# Side-chain recognition between a nanobody and CheW

The starting design was a nanobody modelled against a largely β-stranded surface of the chemotaxis protein CheW from Myxococcota. All structures and effects described here were computed predictions, untested by experiment.

Target sequence: MPEALIDVLLLEVDGRRIGLPASLVVEVLPSAAVEPLPDAPPAVEGVLNVRGEVLPVISMRHRLGMPPRSPTVDDHLVRVESGGRHLLLRVDRALDLIGVDPWRLRELDAARGAVATPEGTLVVQDAERFLTVEELETLDL

Starting nanobody: DVQLQASGGGSVQAGGSLRLSCVASQNLSGKTRRGWYRQVPGSQRERVALIYANLPFYAGSVEGRFTISRDNAKNSIYLQMNNLKPEDSAVYYCRARNKEVYWGQGTQVTVSS

This is the structural model for those sequences.
Amino acid sequence: MPEALIDVLLLEVDGRRIGLPASLVVEVLPSAAVEPLPDAPPAVEGVLNVRGEVLPVISMRHRLGMPPRSPTVDDHLVRVESGGRHLLLRVDRALDLIGVDPWRLRELDAARGAVATPEGTLVVQDAERFLTVEELETLDL
Amino acid sequence: DVQLQASGGGSVQAGGSLRLSCVASQNLSGKTRRGWYRQVPGSQRERVALIYANLPFYAGSVEGRFTISRDNAKNSIYLQMNNLKPEDSAVYYCRARNKEVYWGQGTQVTVSS
């Protein structure tokens, strides 16, 4: 396959495969205790201080409409950047880093970004899909 | 231009260990995909291990036995190979990818029964 592919970080949430463009990934952190944030939007677990930066932690299970589950030590926190904002995404696992043909992504993007891979079909997401504009404005208070 | 220099191959008995090293000619960002591939004559290269944003990924056949690591101060990645099996015998190549793909020269690993 051509090496001009788009890199996608393959994540797992409740047994579902979710792709995240690797260009948006800043770092991956181990699971950590999150400080509750009063009046936070429902998908926001709270905040975590990462070397002096206070970042919101987003429950991917909640965002994706999946059954709730208490965080575990095996979870990963994926730090992402989009639109000048950083946030942490709690996922169950980081599975692989794969190359996706941009032409195949374009043909499937009309179907909301689904891409066929050798491991099956995954939905490629960007970081802004994980918070609404209203949620982002609330956190900036 | 990035150049990669691989080393550390050799011959070992089954159950033994080897450590491969790959030095880059310049610093590479943590978002650069760096990894190890291996090739048996007559087959395509297969990915053995990959490190990206300090997150390692392994082929299923080596998971639990091999460990990839990175030392940014030395511009290097390593592959610690434990509990080696004859089927691990191959030429091992290191690879780095950002917008371009760079390959090191191969280093032979031979595991005897």

Numbering runs sequentially along each chain, without an antibody scheme. The binder's CDR2 covered a mostly nonpolar patch, setting Leu50, Tyr52, Leu55 and Phe57 against target residues that included Leu9, Ala22, Val28, Ala94 and Leu97. Binder Arg33 and Arg97 formed salt bridges with target Asp7, framework Arg47 paired with target Asp96, and binder Lys31 hydrogen-bonded to the backbone of target Val25.

Each variant was made from, and compared with, the best design so far, called the reference. All substitutions were in the binder.

## 1. Gln33 and Tyr55

The first variant had glutamine in place of Arg33, which touched target Asp7 and Leu97, and tyrosine in place of Leu55, which lay against target Val28 and Ala94. The predicted effect on binding was unfavorable. No reliable structure emerged, and this pair alone could not show which substitution was responsible.

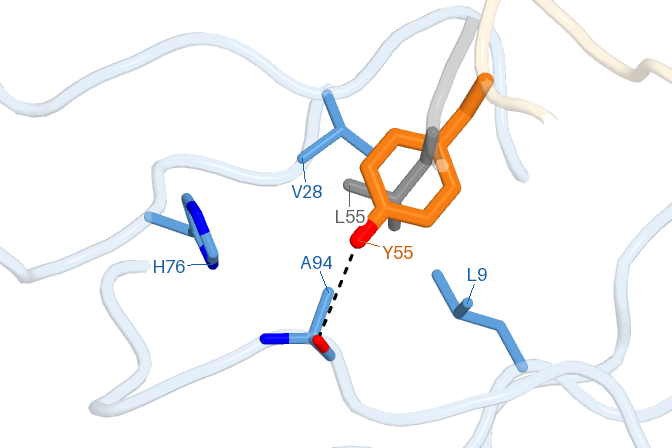
Tyrosine in place of Leu55 near target Leu9, Val28, His76 and Ala94, with the old side chain gray, the new one orange and target residues blue. Only one of the repeated predictions is pictured each time, with dashes for its possible hydrogen bonds; the text follows the consensus of the predictions, so the two can differ.

## 2. Arg55 and Phe97

Arginine in place of Leu55, beside target Val28 and Ala94, accompanied phenylalanine in place of Arg97, a partner of target Asp7. The variant was predicted to be a weaker binder than the reference. Its placement was uncertain, although a charge beside nonpolar target residues may have been costly.

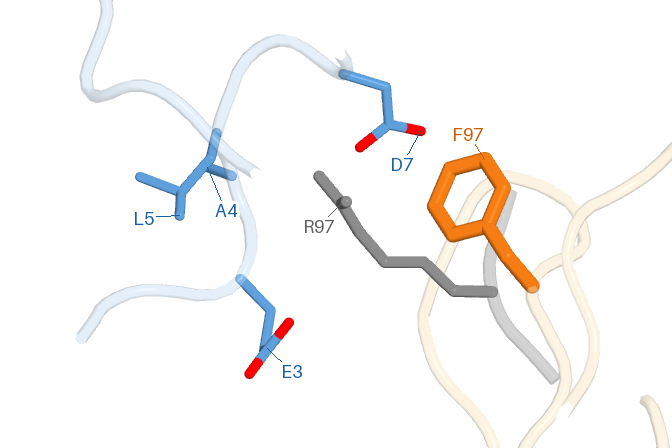
Phenylalanine in place of Arg97, overlaid on the reference pose near target Glu3, Ala4, Leu5 and Asp7.

## 3. Tyr55 and Leu57

Tyrosine in place of Leu55, next to target Val28 and Ala94, was paired with leucine in place of Phe57, whose ring covered target Leu9 and Ala94 through Leu97. Together they left the modelled hold looser. The new contacts were unresolved; crowding at position 55 and reduced coverage at 57 were both plausible causes.

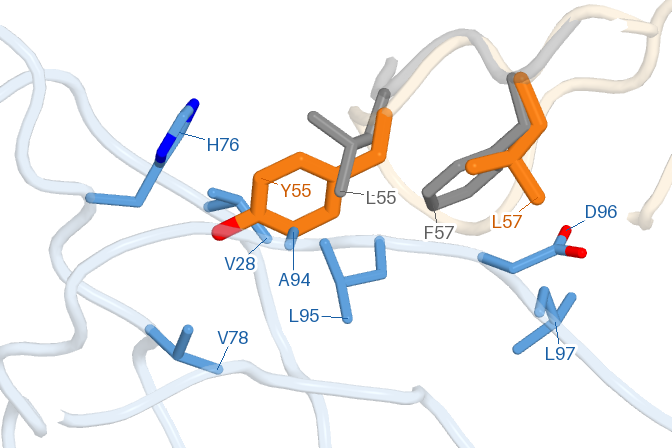
Tyrosine in place of Leu55 and leucine in place of Phe57, overlaid on the reference pose near target Val28, His76 and Ala94 through Leu97.

## 4. Ile52 and Gln95

This variant had isoleucine in place of Tyr52, which touched target Ala22 and Leu97, and glutamine in place of Arg95, which had no lasting target contact. The computed effect was unfavorable. No dependable pose was obtained, but a branched side chain may have been a poor replacement for the flat ring.

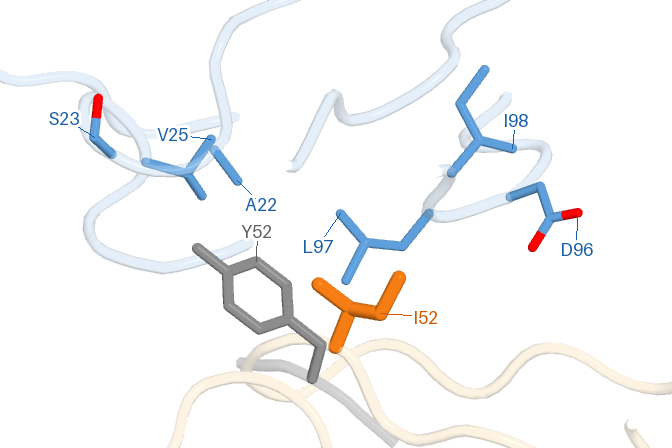
Isoleucine in place of Tyr52, overlaid on the reference pose near target Ala22, Val25 and Leu97.

## 5. Leu100

Leucine in place of Glu100 changed a CDR3 residue without a persistent target partner. The result was a weaker predicted binder than the reference. The complex could not be modelled with confidence, and the contacts offered no explanation.

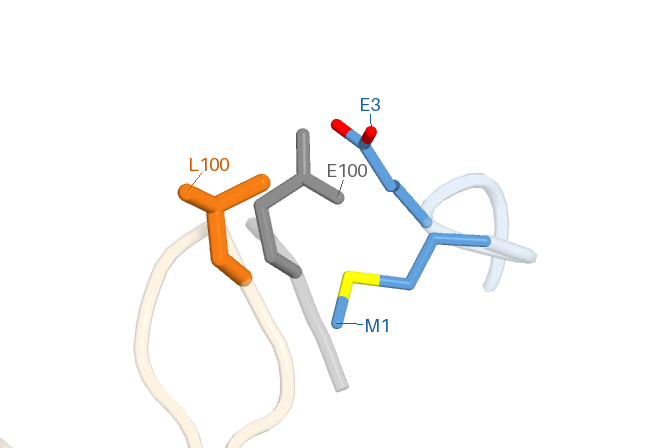
Leucine in place of Glu100, shown with target Met1 and Glu3.

## 6. Trp57

Tryptophan in place of Phe57 enlarged the ring lying over target Leu9 and Ala94 through Leu97. This loosened the predicted hold. Although the new arrangement was uncertain, the single substitution suggested that aromatic character was not enough, and that the larger indole fitted this surface less well.

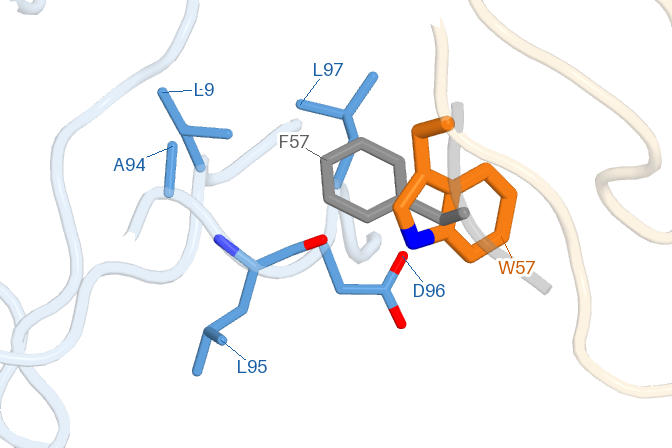
Tryptophan in place of Phe57 beside target Leu9 and Ala94 through Leu97.

## 7. Glu33 and Glu97

Glutamate in place of both Arg33 and Arg97 reversed the charges that paired with target Asp7. The effect on modelled binding was unfavorable. No trustworthy structure resulted, but repulsion between the new carboxylates and the target aspartate was a reasonable inference.

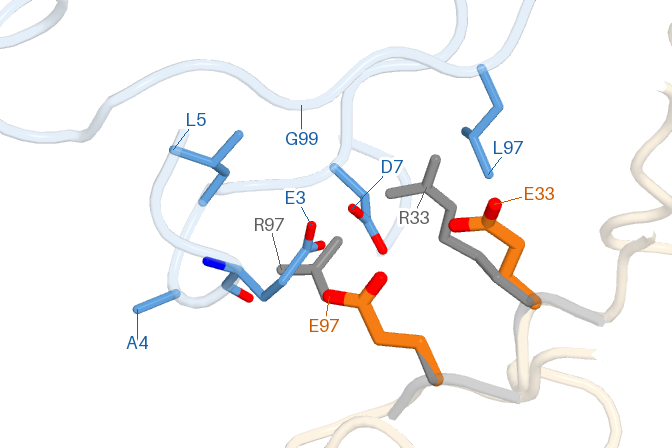
Glutamate in place of Arg33 and Arg97, overlaid on the reference pose near target Glu3, Asp7 and Leu97.

## 8. Val52 and Tyr53

Valine in place of Tyr52, which met target Ala22 and Leu97, came with tyrosine in place of Ala53, which only grazed target Val28. The variant was expected to bind more weakly than the reference. Its contacts remained undefined; either removing the ring at 52 or adding bulk at 53 could have spoiled the fit.

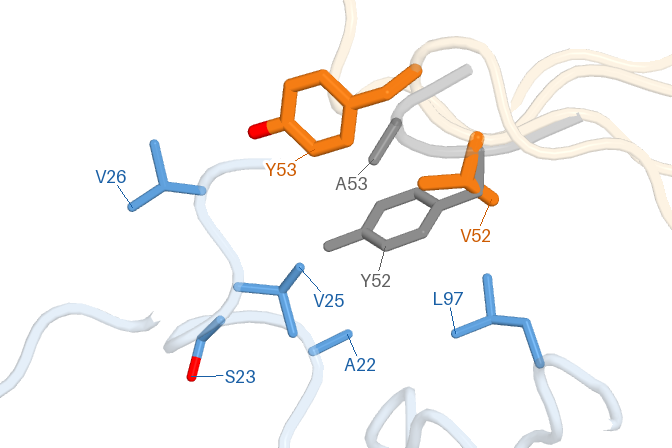
Valine in place of Tyr52 and tyrosine in place of Ala53, overlaid on the reference pose near target Ala22, Val25, Val26 and Leu97.

## 9. Phe52 and Ser97

Phenylalanine in place of Tyr52 altered a residue hydrogen-bonded to the backbone of target Ala22, while serine in place of Arg97 altered a salt-bridge partner of target Asp7. The pair left the predicted hold tighter, and this variant became the reference.

Phe52 kept contact with target Ala22 and Leu97 and also reached Leu9 and Val25, whereas Ser97 had no regular partner. Binder Lys31 lost its hydrogen bond to target Val25, and Leu55 withdrew from target Ala94. Better nonpolar packing may have outweighed the lost polar bonds, though neither substitution was examined alone.

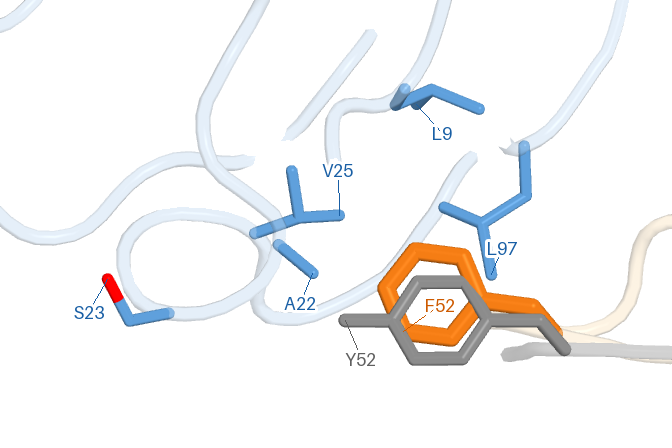
Phenylalanine in place of Tyr52 among target Leu9, Ala22, Val25 and Leu97.

## 10. Phe55 and Leu57

Phenylalanine in place of Leu55, then touching target Val28, was combined with leucine in place of Phe57, then touching target Leu9, Leu95 and Asp96. The predicted effect was unfavorable.

Phe55 reached target Val28, His76 and Ala94, but Leu57 retained only Asp96. Binder Ala53 gained a backbone hydrogen bond with target Val28, while Lys31 lost one to target Ser23 and Arg33 lost its packing against target Asp7 and Leu97. The gains apparently failed to repay the losses at position 57 and in CDR1.

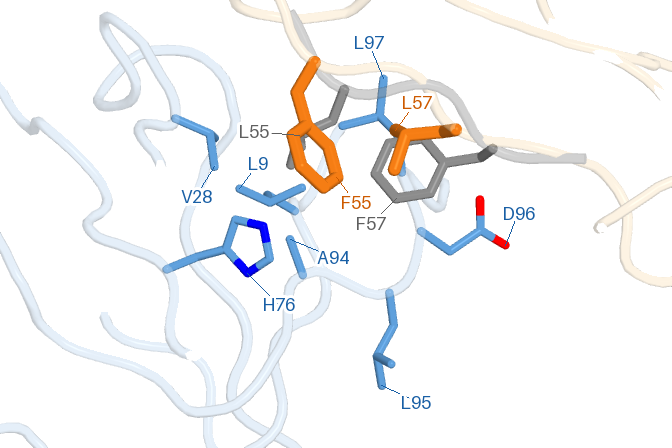
Phenylalanine in place of Leu55 and leucine in place of Phe57 near target Leu9, Val28, His76, Ala94 and Asp96.

## 11. Val53 and Tyr57

This variant carried valine in place of Ala53, which rested on target Glu27, and tyrosine in place of Phe57, which covered target Leu9, Leu95 and Asp96. It was a far weaker predicted binder than the reference. With no reliable pose, branching near the target strand and burial of a hydroxyl both remained possible causes.

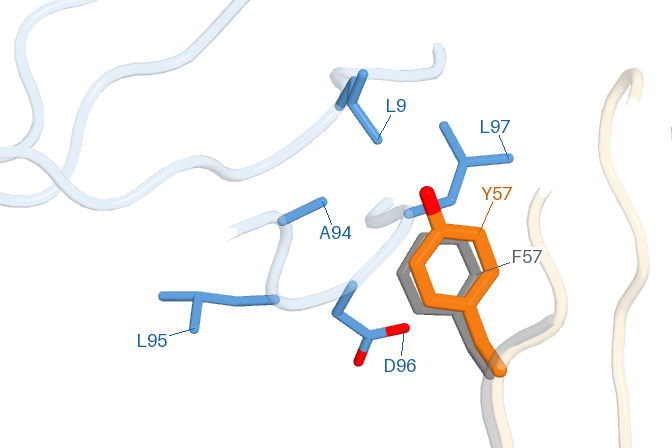
Tyrosine in place of Phe57, overlaid on the reference pose near target Leu9 and Ala94 through Leu97.

## 12. Ala55 and Thr56

Alanine in place of Leu55, which touched target Val28, accompanied threonine in place of Pro56, which made no sustained target contact. The modelled hold became tighter, and both substitutions passed into the new reference.

Ala55 still met target Val28, and Thr56 remained without a steady partner. Binder Ala53 gained a backbone-to-backbone hydrogen bond with target Val28. A smaller side chain, release of the proline constraint, or both may have let the loop settle against the strand.

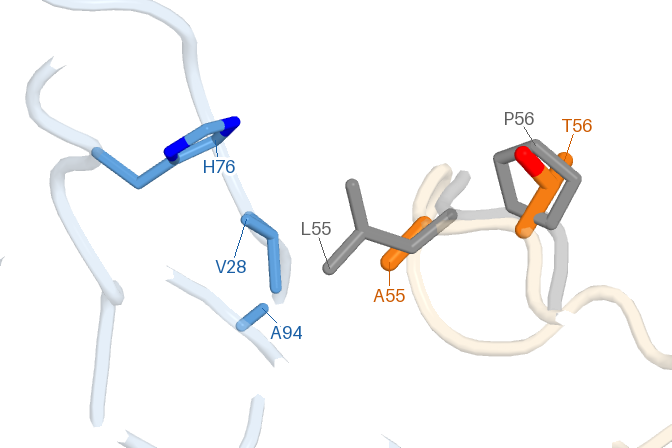
Alanine in place of Leu55 and threonine in place of Pro56 near target Val28, His76 and Ala94.

## 13. Leu55

Leucine in place of Ala55 restored the original side chain beside target Val28 while retaining Thr56. The computed effect on binding was unfavorable.

Leu55 touched target Leu9, Val28 and Ala94, and binder Asn54 gained a hydrogen bond to the Val28 backbone. However, binder Ala53 lost its own bond there, and Phe57 lost target Leu9 and Ala94. This reversal isolated a benefit of alanine: leucine made more contacts itself, but apparently at its neighbors' expense.

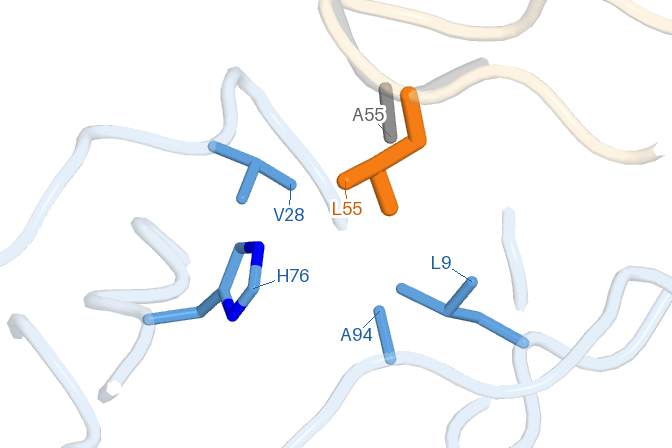
Leucine in place of Ala55 beside target Leu9, Val28, His76 and Ala94.

## 14. Val53 and Tyr57 in the altered loop

Valine in place of Ala53 and tyrosine in place of Phe57 were combined again. Ala53 now touched target Glu27 and bonded to Val28, while Phe57 covered target Leu9 and Ala94 through Asp96. The variant was predicted to bind far more weakly than the reference. Its geometry was again uncertain, and the changes at 55 and 56 had evidently not made this pair tolerable.

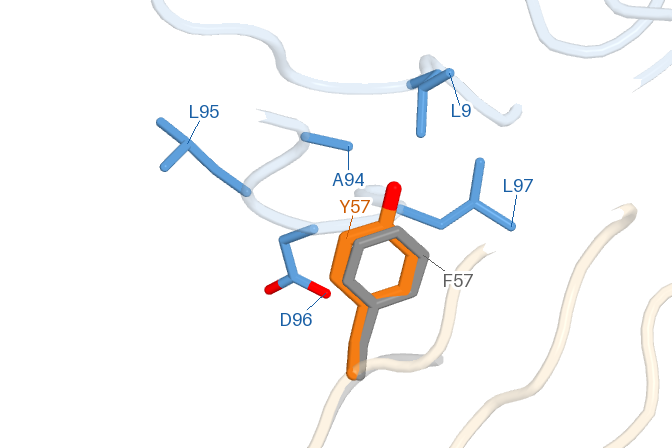
Tyrosine in place of Phe57, superimposed on the reference pose beside target Leu9 and Ala94 through Leu97.

## 15. Ile53 and Gly99

Isoleucine in place of Ala53, the partner of target Glu27 and Val28, came with glycine in place of Lys99, which had no consistent target contact. They left the predicted hold far looser.

Ile53 lay against target Val25, Val26 and Glu27 but lacked the backbone bond to Val28, and Gly99 found no stable partner. Binder Lys31 and Asn54 gained hydrogen bonds to the backbones of target Val25 and Val28, respectively. Bulk at 53 may have displaced the loop, although a cost from the flexible glycine could not be excluded.

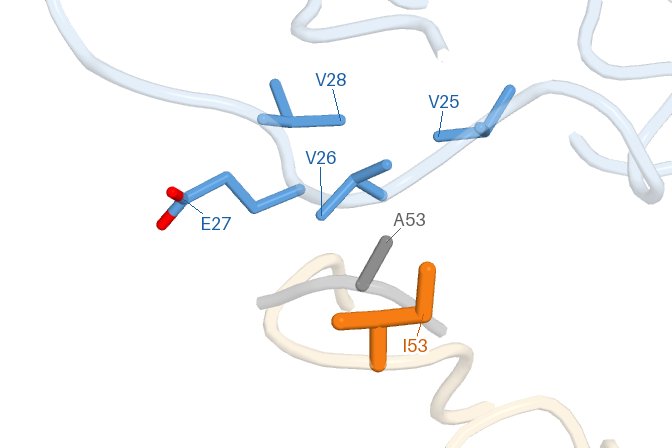
Isoleucine in place of Ala53 alongside target Val25 through Val28.

## 16. Ser55

Serine in place of Ala55 added a hydroxyl to the small side chain facing target Val28. The predicted effect was strongly unfavorable. No well-defined complex emerged, but small size alone was evidently insufficient. A hydroxyl against valine would probably give up water without gaining a bonding partner.

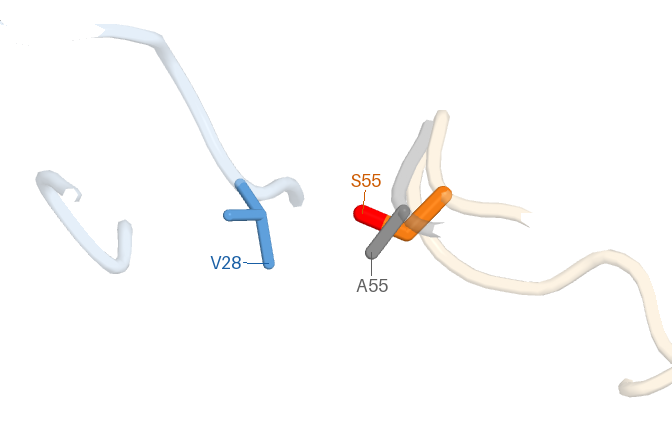
Serine in place of Ala55 next to target Val28.

## 17. Gln33

Glutamine in place of Arg33 neutralized a residue that formed a salt bridge with target Asp7 and lay against target Leu97. The variant was a stronger predicted binder and became the reference.

Gln33 hydrogen-bonded to target Asp7 and preserved the Leu97 contact, perhaps at a lower cost in shedding water than arginine paid. The same substitution had appeared in the first variant, whose outcome may therefore have reflected Tyr55 or the different surrounding sequence.

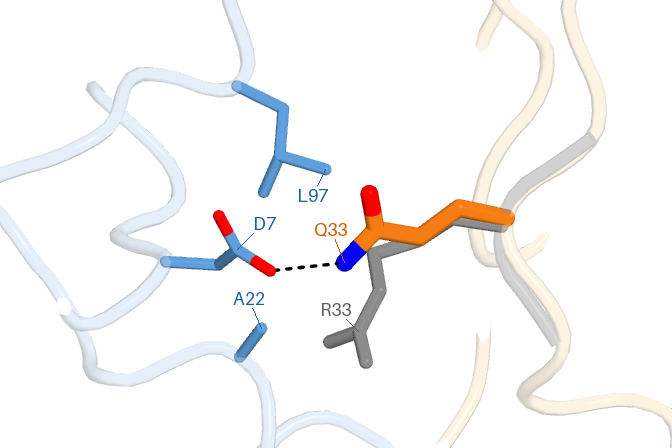
Glutamine in place of Arg33 near target Asp7, Ala22 and Leu97.

## The resulting design and the target's preferences

The best design overall was variant 17: DVQLQASGGGSVQAGGSLRLSCVASQNLSGKTQRGWYRQVPGSQRERVALIFANATFYAGSVEGRFTISRDNAKNSIYLQMNNLKPEDSAVYYCRASNKEVYWGQGTQVTVSS

It carried Gln33, Phe52, Ala55, Thr56 and Ser97 and was predicted to bind far better than the starting nanobody, with moderate confidence in the modelled interface.

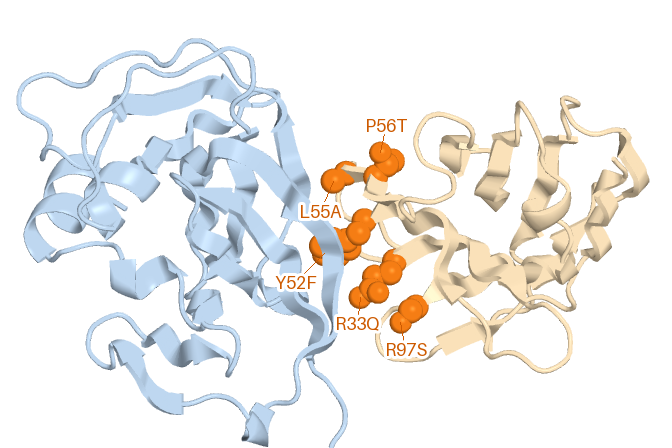
The whole final complex, with the target pale blue, the binder pale orange and side chains that differ from the start as orange spheres.

The predictions favored a compact, nonpolar CDR2 face. Binder Phe52 covered target Ala22, Val25 and Leu97, and Phe57 covered target Leu9 and Ala94 through Asp96. Between these rings, alanines at 53 and 55 suited a close approach to target Glu27 and Val28, with a backbone hydrogen bond from position 53. At binder position 33, neutral glutamine served target Asp7 better than arginine did. Binder Leu50 against target Leu97, and Arg47 bonded to target Asp96 and the Leu97 backbone, completed the interface but were never varied.

The predictions disfavored leucine or serine relative to alanine at 55, tryptophan at 57 and leucine at 100. On the less direct evidence of paired substitutions, they also disfavored larger residues at 53, aromatic residues or arginine at 55, branched aliphatic residues at 52, leucine or tyrosine at 57, and acidic residues facing target Asp7. Overall, the modelled surface favored two phenyl rings with small nonpolar side chains between them, even where a larger residue would have made more contacts of its own.